Point mutations in a minibinder against an acetyltransferase

Target acetyltransferase: MDINIRELHTLEEWTQSFEVMKALRTNLSLESYLSLRQVMTQEGYQLFGLYAEGELVSLAGIRLCTNLYNGRHVFIYDLVTSPHHRSHGYGERLLTSIHEYGREQGAVLVALESGVARKDAHRFYEERMGYTRRSYSFRKEI

Starting minibinder: MSVEELKKVANELFDEIEAIIAELYGREKRIVNAMAGGAVKLYARALEEKDEAKKKAMLEQTIRMAKQTVKIGRRFRAKQRANGGPPSN

This is the structural model for those sequences.
Amino acid sequence: MDINIRELHTLEEWTQSFEVMKALRTNLSLESYLSLRQVMTQEGYQLFGLYAEGELVSLAGIRLCTNLYNGRHVFIYDLVTSPHHRSHGYGERLLTSIHEYGREQGAVLVALESGVARKDAHRFYEERMGYTRRSYSFRKEI
Amino acid sequence: MSVEELKKVANELFDEIEAIIAELYGREKRIVNAMAGGAVKLYARALEEKDEAKKKAMLEQTIRMAKQTVKIGRRFRAKQRANGGPPSN
């Protein structure tokens, strides 16, 4: 099994990743994806992809952040594996690589939010990846 | 040119635009970002277009927009390099 994990930098690479990301962000359009890329990357967003046998199968979208309560950390905005390639441990392998990357960049922890209905994701983070639930996330449209 | 050849040209121009933007600061950076954004939106719509002739026309227009963005971006970059870089930060 040939596994390659790397950051996607160019518009072409992001374009080619759209269908995998859409499995997580189901209402996302290609126009929105590519338009938001411009702003997101300027704000520090980084997109990593896992390629299995040359095919893109999993994506992680992150930022290196610093704040008063987490210090230097990685925040994971998006983690998704293509539906056609699930049950191969690709999400775990990609997330492990993100943890290593974060340590290399001086991060002391990794944080994320997961939707309250995503019970399989919650088990994955807590039981497979050793994450702890710490707080509620609140949103209000304005 | 084929659709695939047009996409390759567009992506090469977008790569150059991004390299230029990385060197810019202030108002000039915001202007080139806005110009690039217009071209990216047309590019995304072109990729979703089913009609081959219309898709090609949209990609050709994308390339024209991207070339103008490169032209203006290079001019701003040269001017800002002559000024010795950003004043602070």

All structures and mutation effects described here come from computation, and none was measured in an experiment.

1. I72->V leaves computed binding about where it is in the starting design. Position 72 sits in the binder's third helix, and neither isoleucine nor the smaller valine keeps up any contact with the target. The starting sequence remains the best design so far.

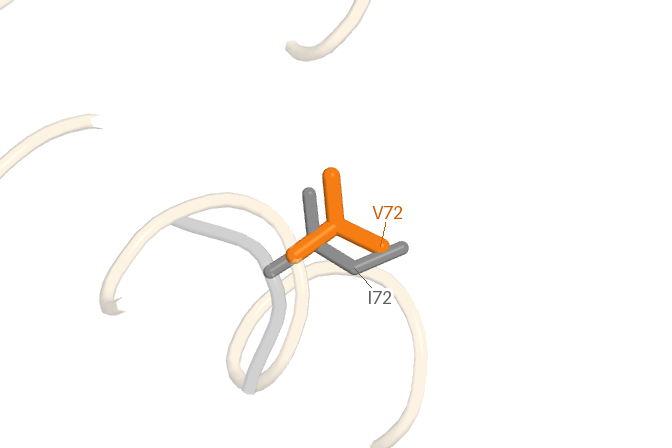
I72->V, with the old side chain in gray and the new one in orange; target residues are blue in the close-ups, but none is near enough to appear here. Dashes in these pictures mark polar contacts in a single prediction; only those that persist from model to model count as bonds in the text.

2. G37->D comes out ahead in the prediction. The glycine, in binder helix 2, only grazes the target's Q38, whereas aspartate forms a hydrogen bond with the target's S35. A short carboxylate is a good partner for a serine hydroxyl, so the new bond is a likely source of the gain, though replacing a flexible glycine may also steady the helix. D37 is carried forward.

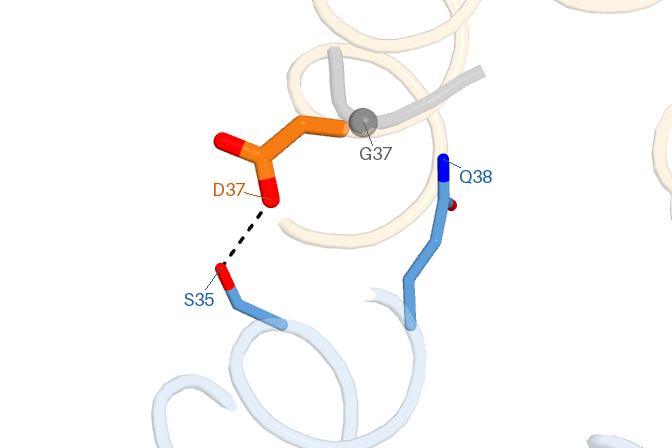
G37->D beside the target's S35 and Q38.

3. K41->M is predicted to bind more weakly than the best design so far. The lysine, one turn along helix 2 from D37, lies against the target's E31 and S35, and methionine keeps only the E31 contact. It also gives up a positive charge next to an acidic residue. Either loss could account for the drop, and K41 stays.

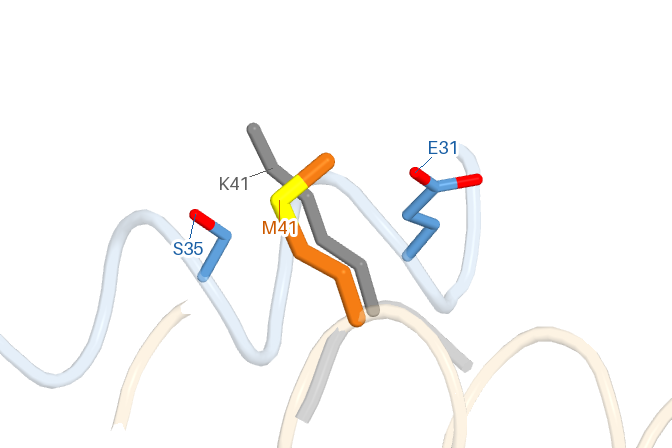
K41->M with E31 and S35 of the target.

4. F14->V scores level with the best design so far. Both side chains reach from helix 1 to the target's L11. Nearby, the binder's V40 loses its contact with L11 while its Y43 gains one with the target's L34, which suggests that this hydrophobic patch can rearrange around a smaller residue at little net cost. F14 is retained.

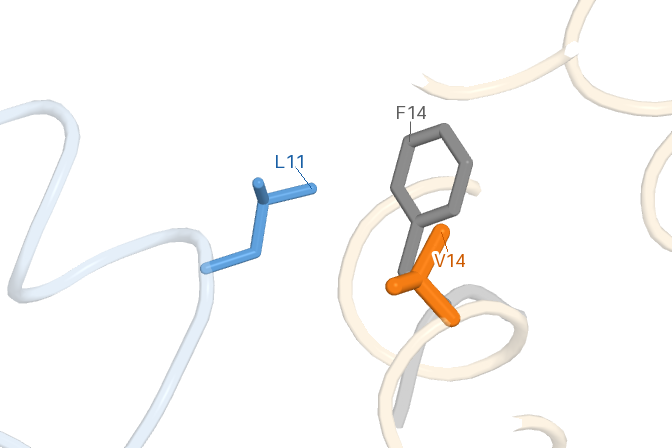
F14->V next to the target's L11.

5. With A44->M, computed binding goes down sharply. The alanine in helix 2 fits against the target's L30 and E31, and the mutant has no reliable bound pose from which to read new contacts. The likely reason is that the two helices approach closely here, leaving room for a methyl group but not for a long side chain. The mutation is dropped.

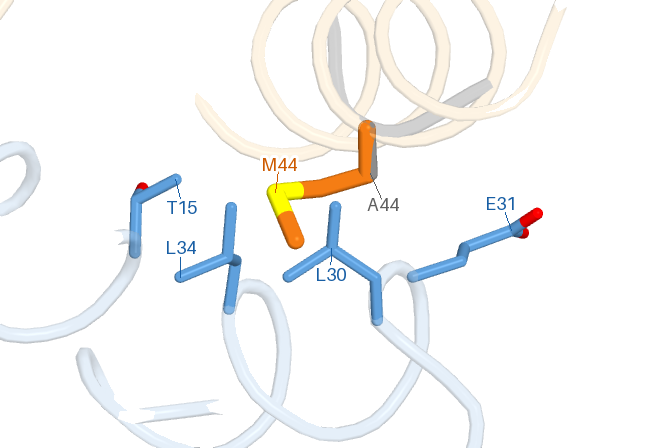
A44->M laid onto the earlier design's pose, with target residues T15, L30, E31 and L34.

6. I72->V, this time in the design carrying D37, again makes no appreciable difference to the prediction. As before, neither residue has a lasting contact with the target, and isoleucine stays.

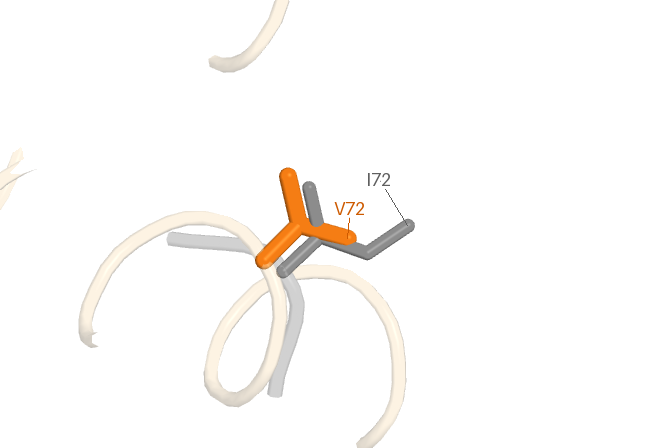
I72->V, with no target residue close enough to draw.

7. A34->R scores above the best design so far. Position 34 is in helix 2, but neither alanine nor arginine holds a steady contact with the target, so the contacts do not explain the gain. Longer-range electrostatics or an effect on the binder's own helix is possible, though unconfirmed. R34 joins D37 in the design carried forward.

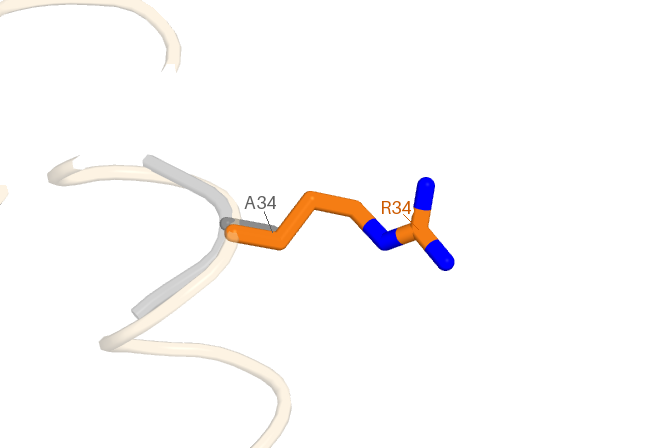
A34->R, with no target residue within drawing range.

8. E18->D is predicted to bind more tightly. Glutamate in helix 1 forms a salt bridge with the target's R37, and aspartate keeps that bridge with one methylene less. Elsewhere, the binder's R45 stops resting against the target's E31. Since no contact is added, one possible reading is that the shorter acid holds the same charge pair with less flexibility to give up. The best design so far now carries D18, R34 and D37.

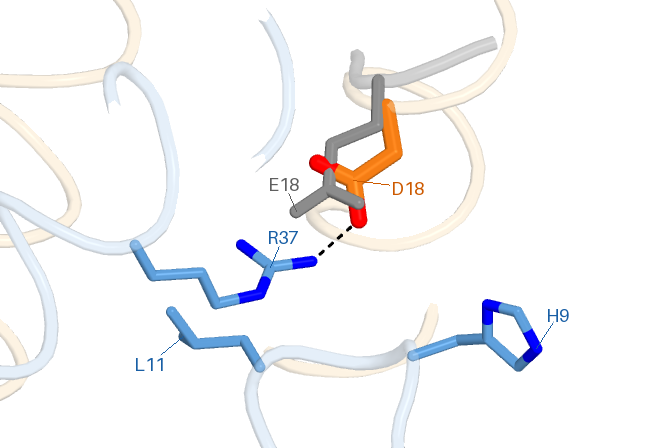
E18->D with the target's H9, L11 and R37.

9. A44->I comes out far behind in the prediction. Where alanine nestles against the target's L30 and E31, isoleucine brings a bulky, beta-branched side chain, and the binder can no longer be placed on the target with confidence. Flexible methionine fares similarly, so size looks like a better explanation than branching. A44 is kept.

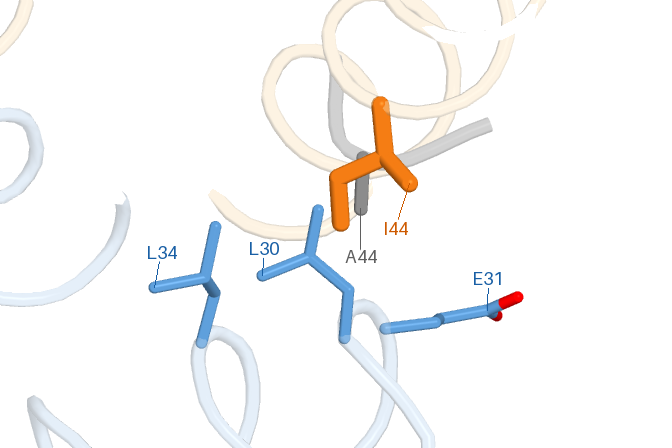
A44->I facing L30, E31 and L34 of the target.

10. For L47->Y, computed binding is essentially unchanged. Leucine in helix 2 touches the target's L30, and tyrosine keeps that contact while extending to the target's T15. There is evidently room for a ring here, only a turn away from A44, but the extra contact brings no clear benefit. The design keeps L47.

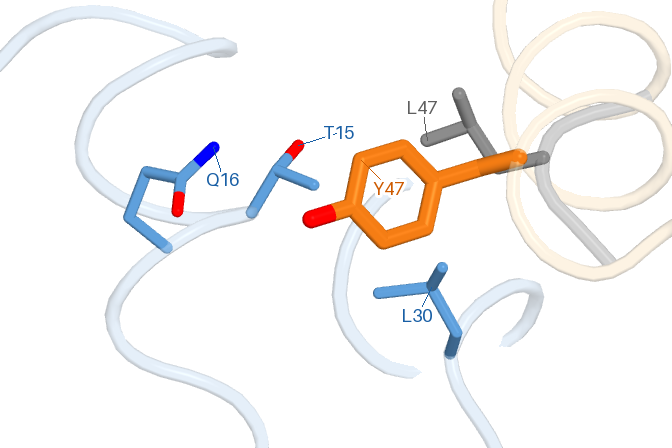
L47->Y near target residues T15, Q16 and L30.

11. E60->R scores on a par with the best design so far. This reverses a charge in helix 3, at a position where neither residue engages the target. Added positive charge therefore does not seem to help just anywhere on the binder, and E60 stays.

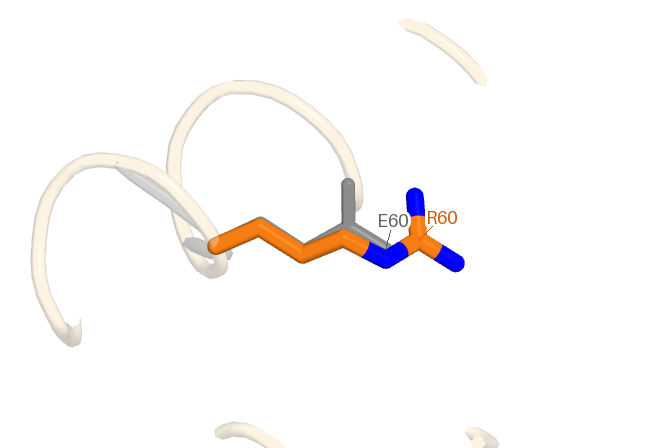
E60->R, with no target residue near enough to be shown.

12. A44->K is predicted to bind much more weakly. Alanine's close fit against the target's L30 and E31 gives way to a complex with no dependable pose. Lysine could in principle pair with E31, but any such attraction apparently cannot make up for the lack of space. Crowding would explain methionine, isoleucine and lysine alike, and alanine is retained.

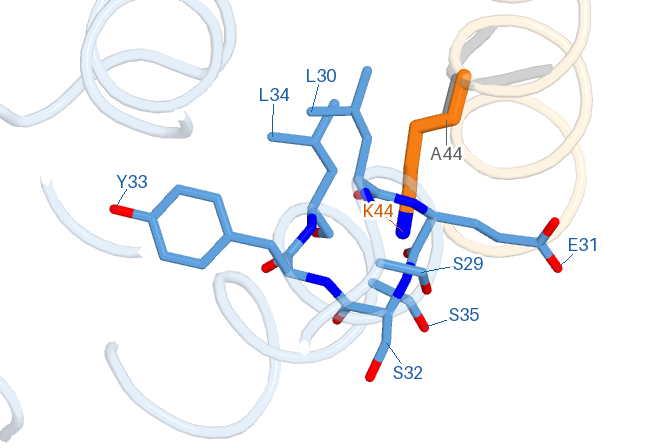
A44->K laid onto the earlier design's pose, alongside the target stretch from S29 to S35, including L30, E31 and L34.

13. V40->I comes out about even in the prediction. Both residues sit in helix 2 against the target's L11 and L34, so the extra carbon is tolerated without finding a new partner. The binder's N33 also loses its backbone hydrogen bond to the target's Q38, with no clear net effect. V40 remains in place.

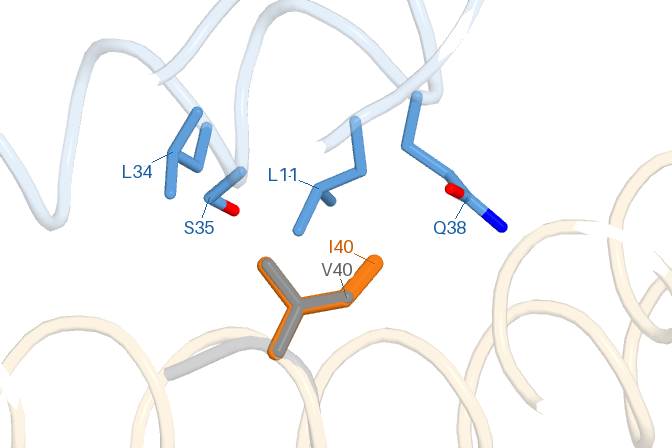
V40->I among the target's L11, L34, S35 and Q38.

14. Computed binding holds steady with V32->A. Although position 32 belongs to helix 2, which supplies most of the interface, neither valine nor alanine makes a persistent contact with the target. The mutation is not carried forward.

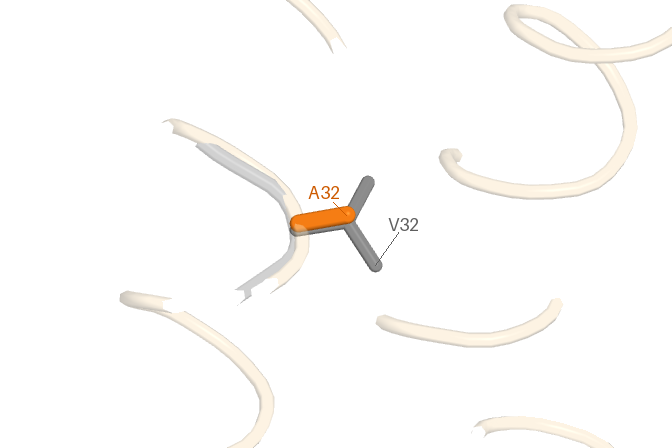
V32->A, with no target residue in drawing distance.

15. K29->A is predicted to bind about as well as the best design so far. Lysine, early in helix 2, just brushes the target's Q42, and alanine loses even that. So marginal a contact seems to contribute little, in contrast to those of the binder's K41. K29 is left as it is.

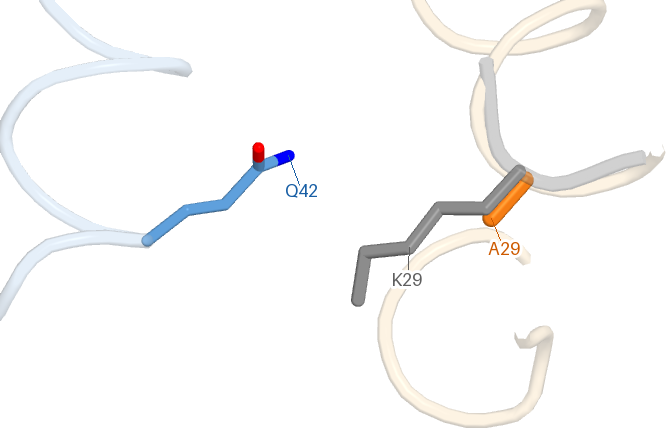
K29->A with the target's Q42.

16. A36->Y scores neither clearly above nor below the best design so far. Alanine in helix 2 makes only glancing contact with the target's Q38, while tyrosine lies against Q38 and hydrogen bonds to the target's R37. The richer contacts do not translate into a gain, perhaps because ordering the ring and desolvating polar groups costs as much as it returns. A36 stays.

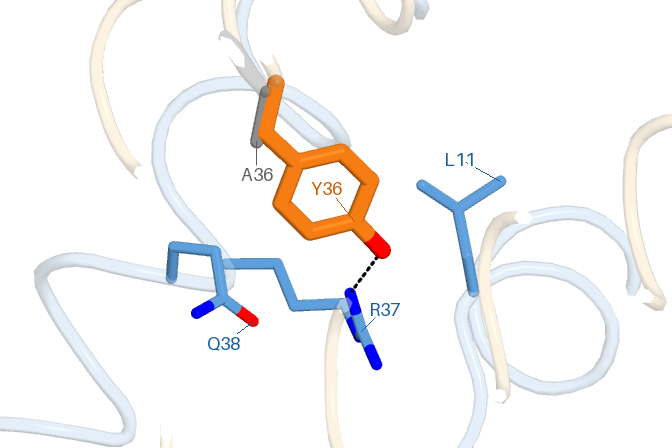
A36->Y with target residues L11, R37 and Q38.

17. K29->L produces no real shift in computed binding. Leucine skims the target's Q42 as lightly as lysine does, and the binder's R45 regains its contact with the target's E31. With lysine, alanine and leucine all performing alike, position 29 appears permissive. This mutant is not adopted.

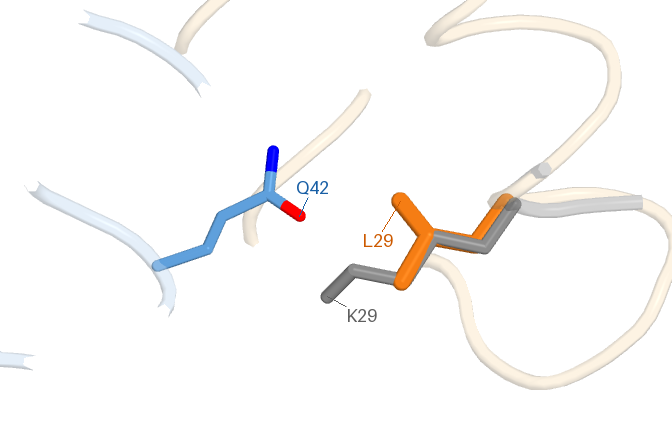
K29->L beside Q42 of the target.

The best design overall is mutant 8, which carries E18->D/A34->R/G37->D. It is predicted to bind far more tightly than the starting design, and its interface is modelled with confidence.

Final sequence: MSVEELKKVANELFDEIDAIIAELYGREKRIVNRMADGAVKLYARALEEKDEAKKKAMLEQTIRMAKQTVKIGRRFRAKQRANGGPPSN

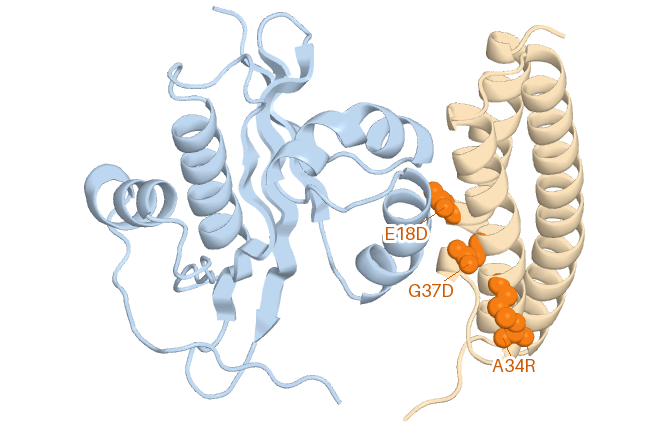
The whole final complex, with the target in pale blue, the binder in pale orange and the side chains of E18->D/A34->R/G37->D as orange spheres.

Against this target, the predictions favor a binder that lays helix 2 along the target's L30 to Q42 stretch, with helix 1 supporting it around the target's T10, L11 and E12. The center is hydrophobic: binder F14, V40 and Y43 cover the target's L11, V40 also meets its L34, and binder A44 and L47, flanked by E48, cover its L30. Valine at 14, isoleucine at 40 and tyrosine at 47 are each tolerated without a gain. Position 44 is the strict one, where alanine is strongly favored over every larger residue tried.

Around that center, the predictions favor short, well-matched polar side chains: aspartate at binder position 18 for the salt bridge to the target's R37, and aspartate at binder position 37 for the hydrogen bond to the target's S35. Lysine is preferred to methionine at 41, against the target's E31 and S35. The binder's N33 hydrogen bonds to the target's Q38 and Q42, although no mutant tests a replacement, and arginine at binder position 34 is favored for reasons the contacts do not reveal.

The changes to avoid, on these predictions, are added bulk at 44 and trading the lysine at 41 for a nonpolar residue like methionine. The mutations tried at binder positions 29, 32, 36, 60 and 72 leave computed binding about the same, and an extra modelled contact, as with tyrosine at 36 or 47, is not enough by itself to expect tighter binding.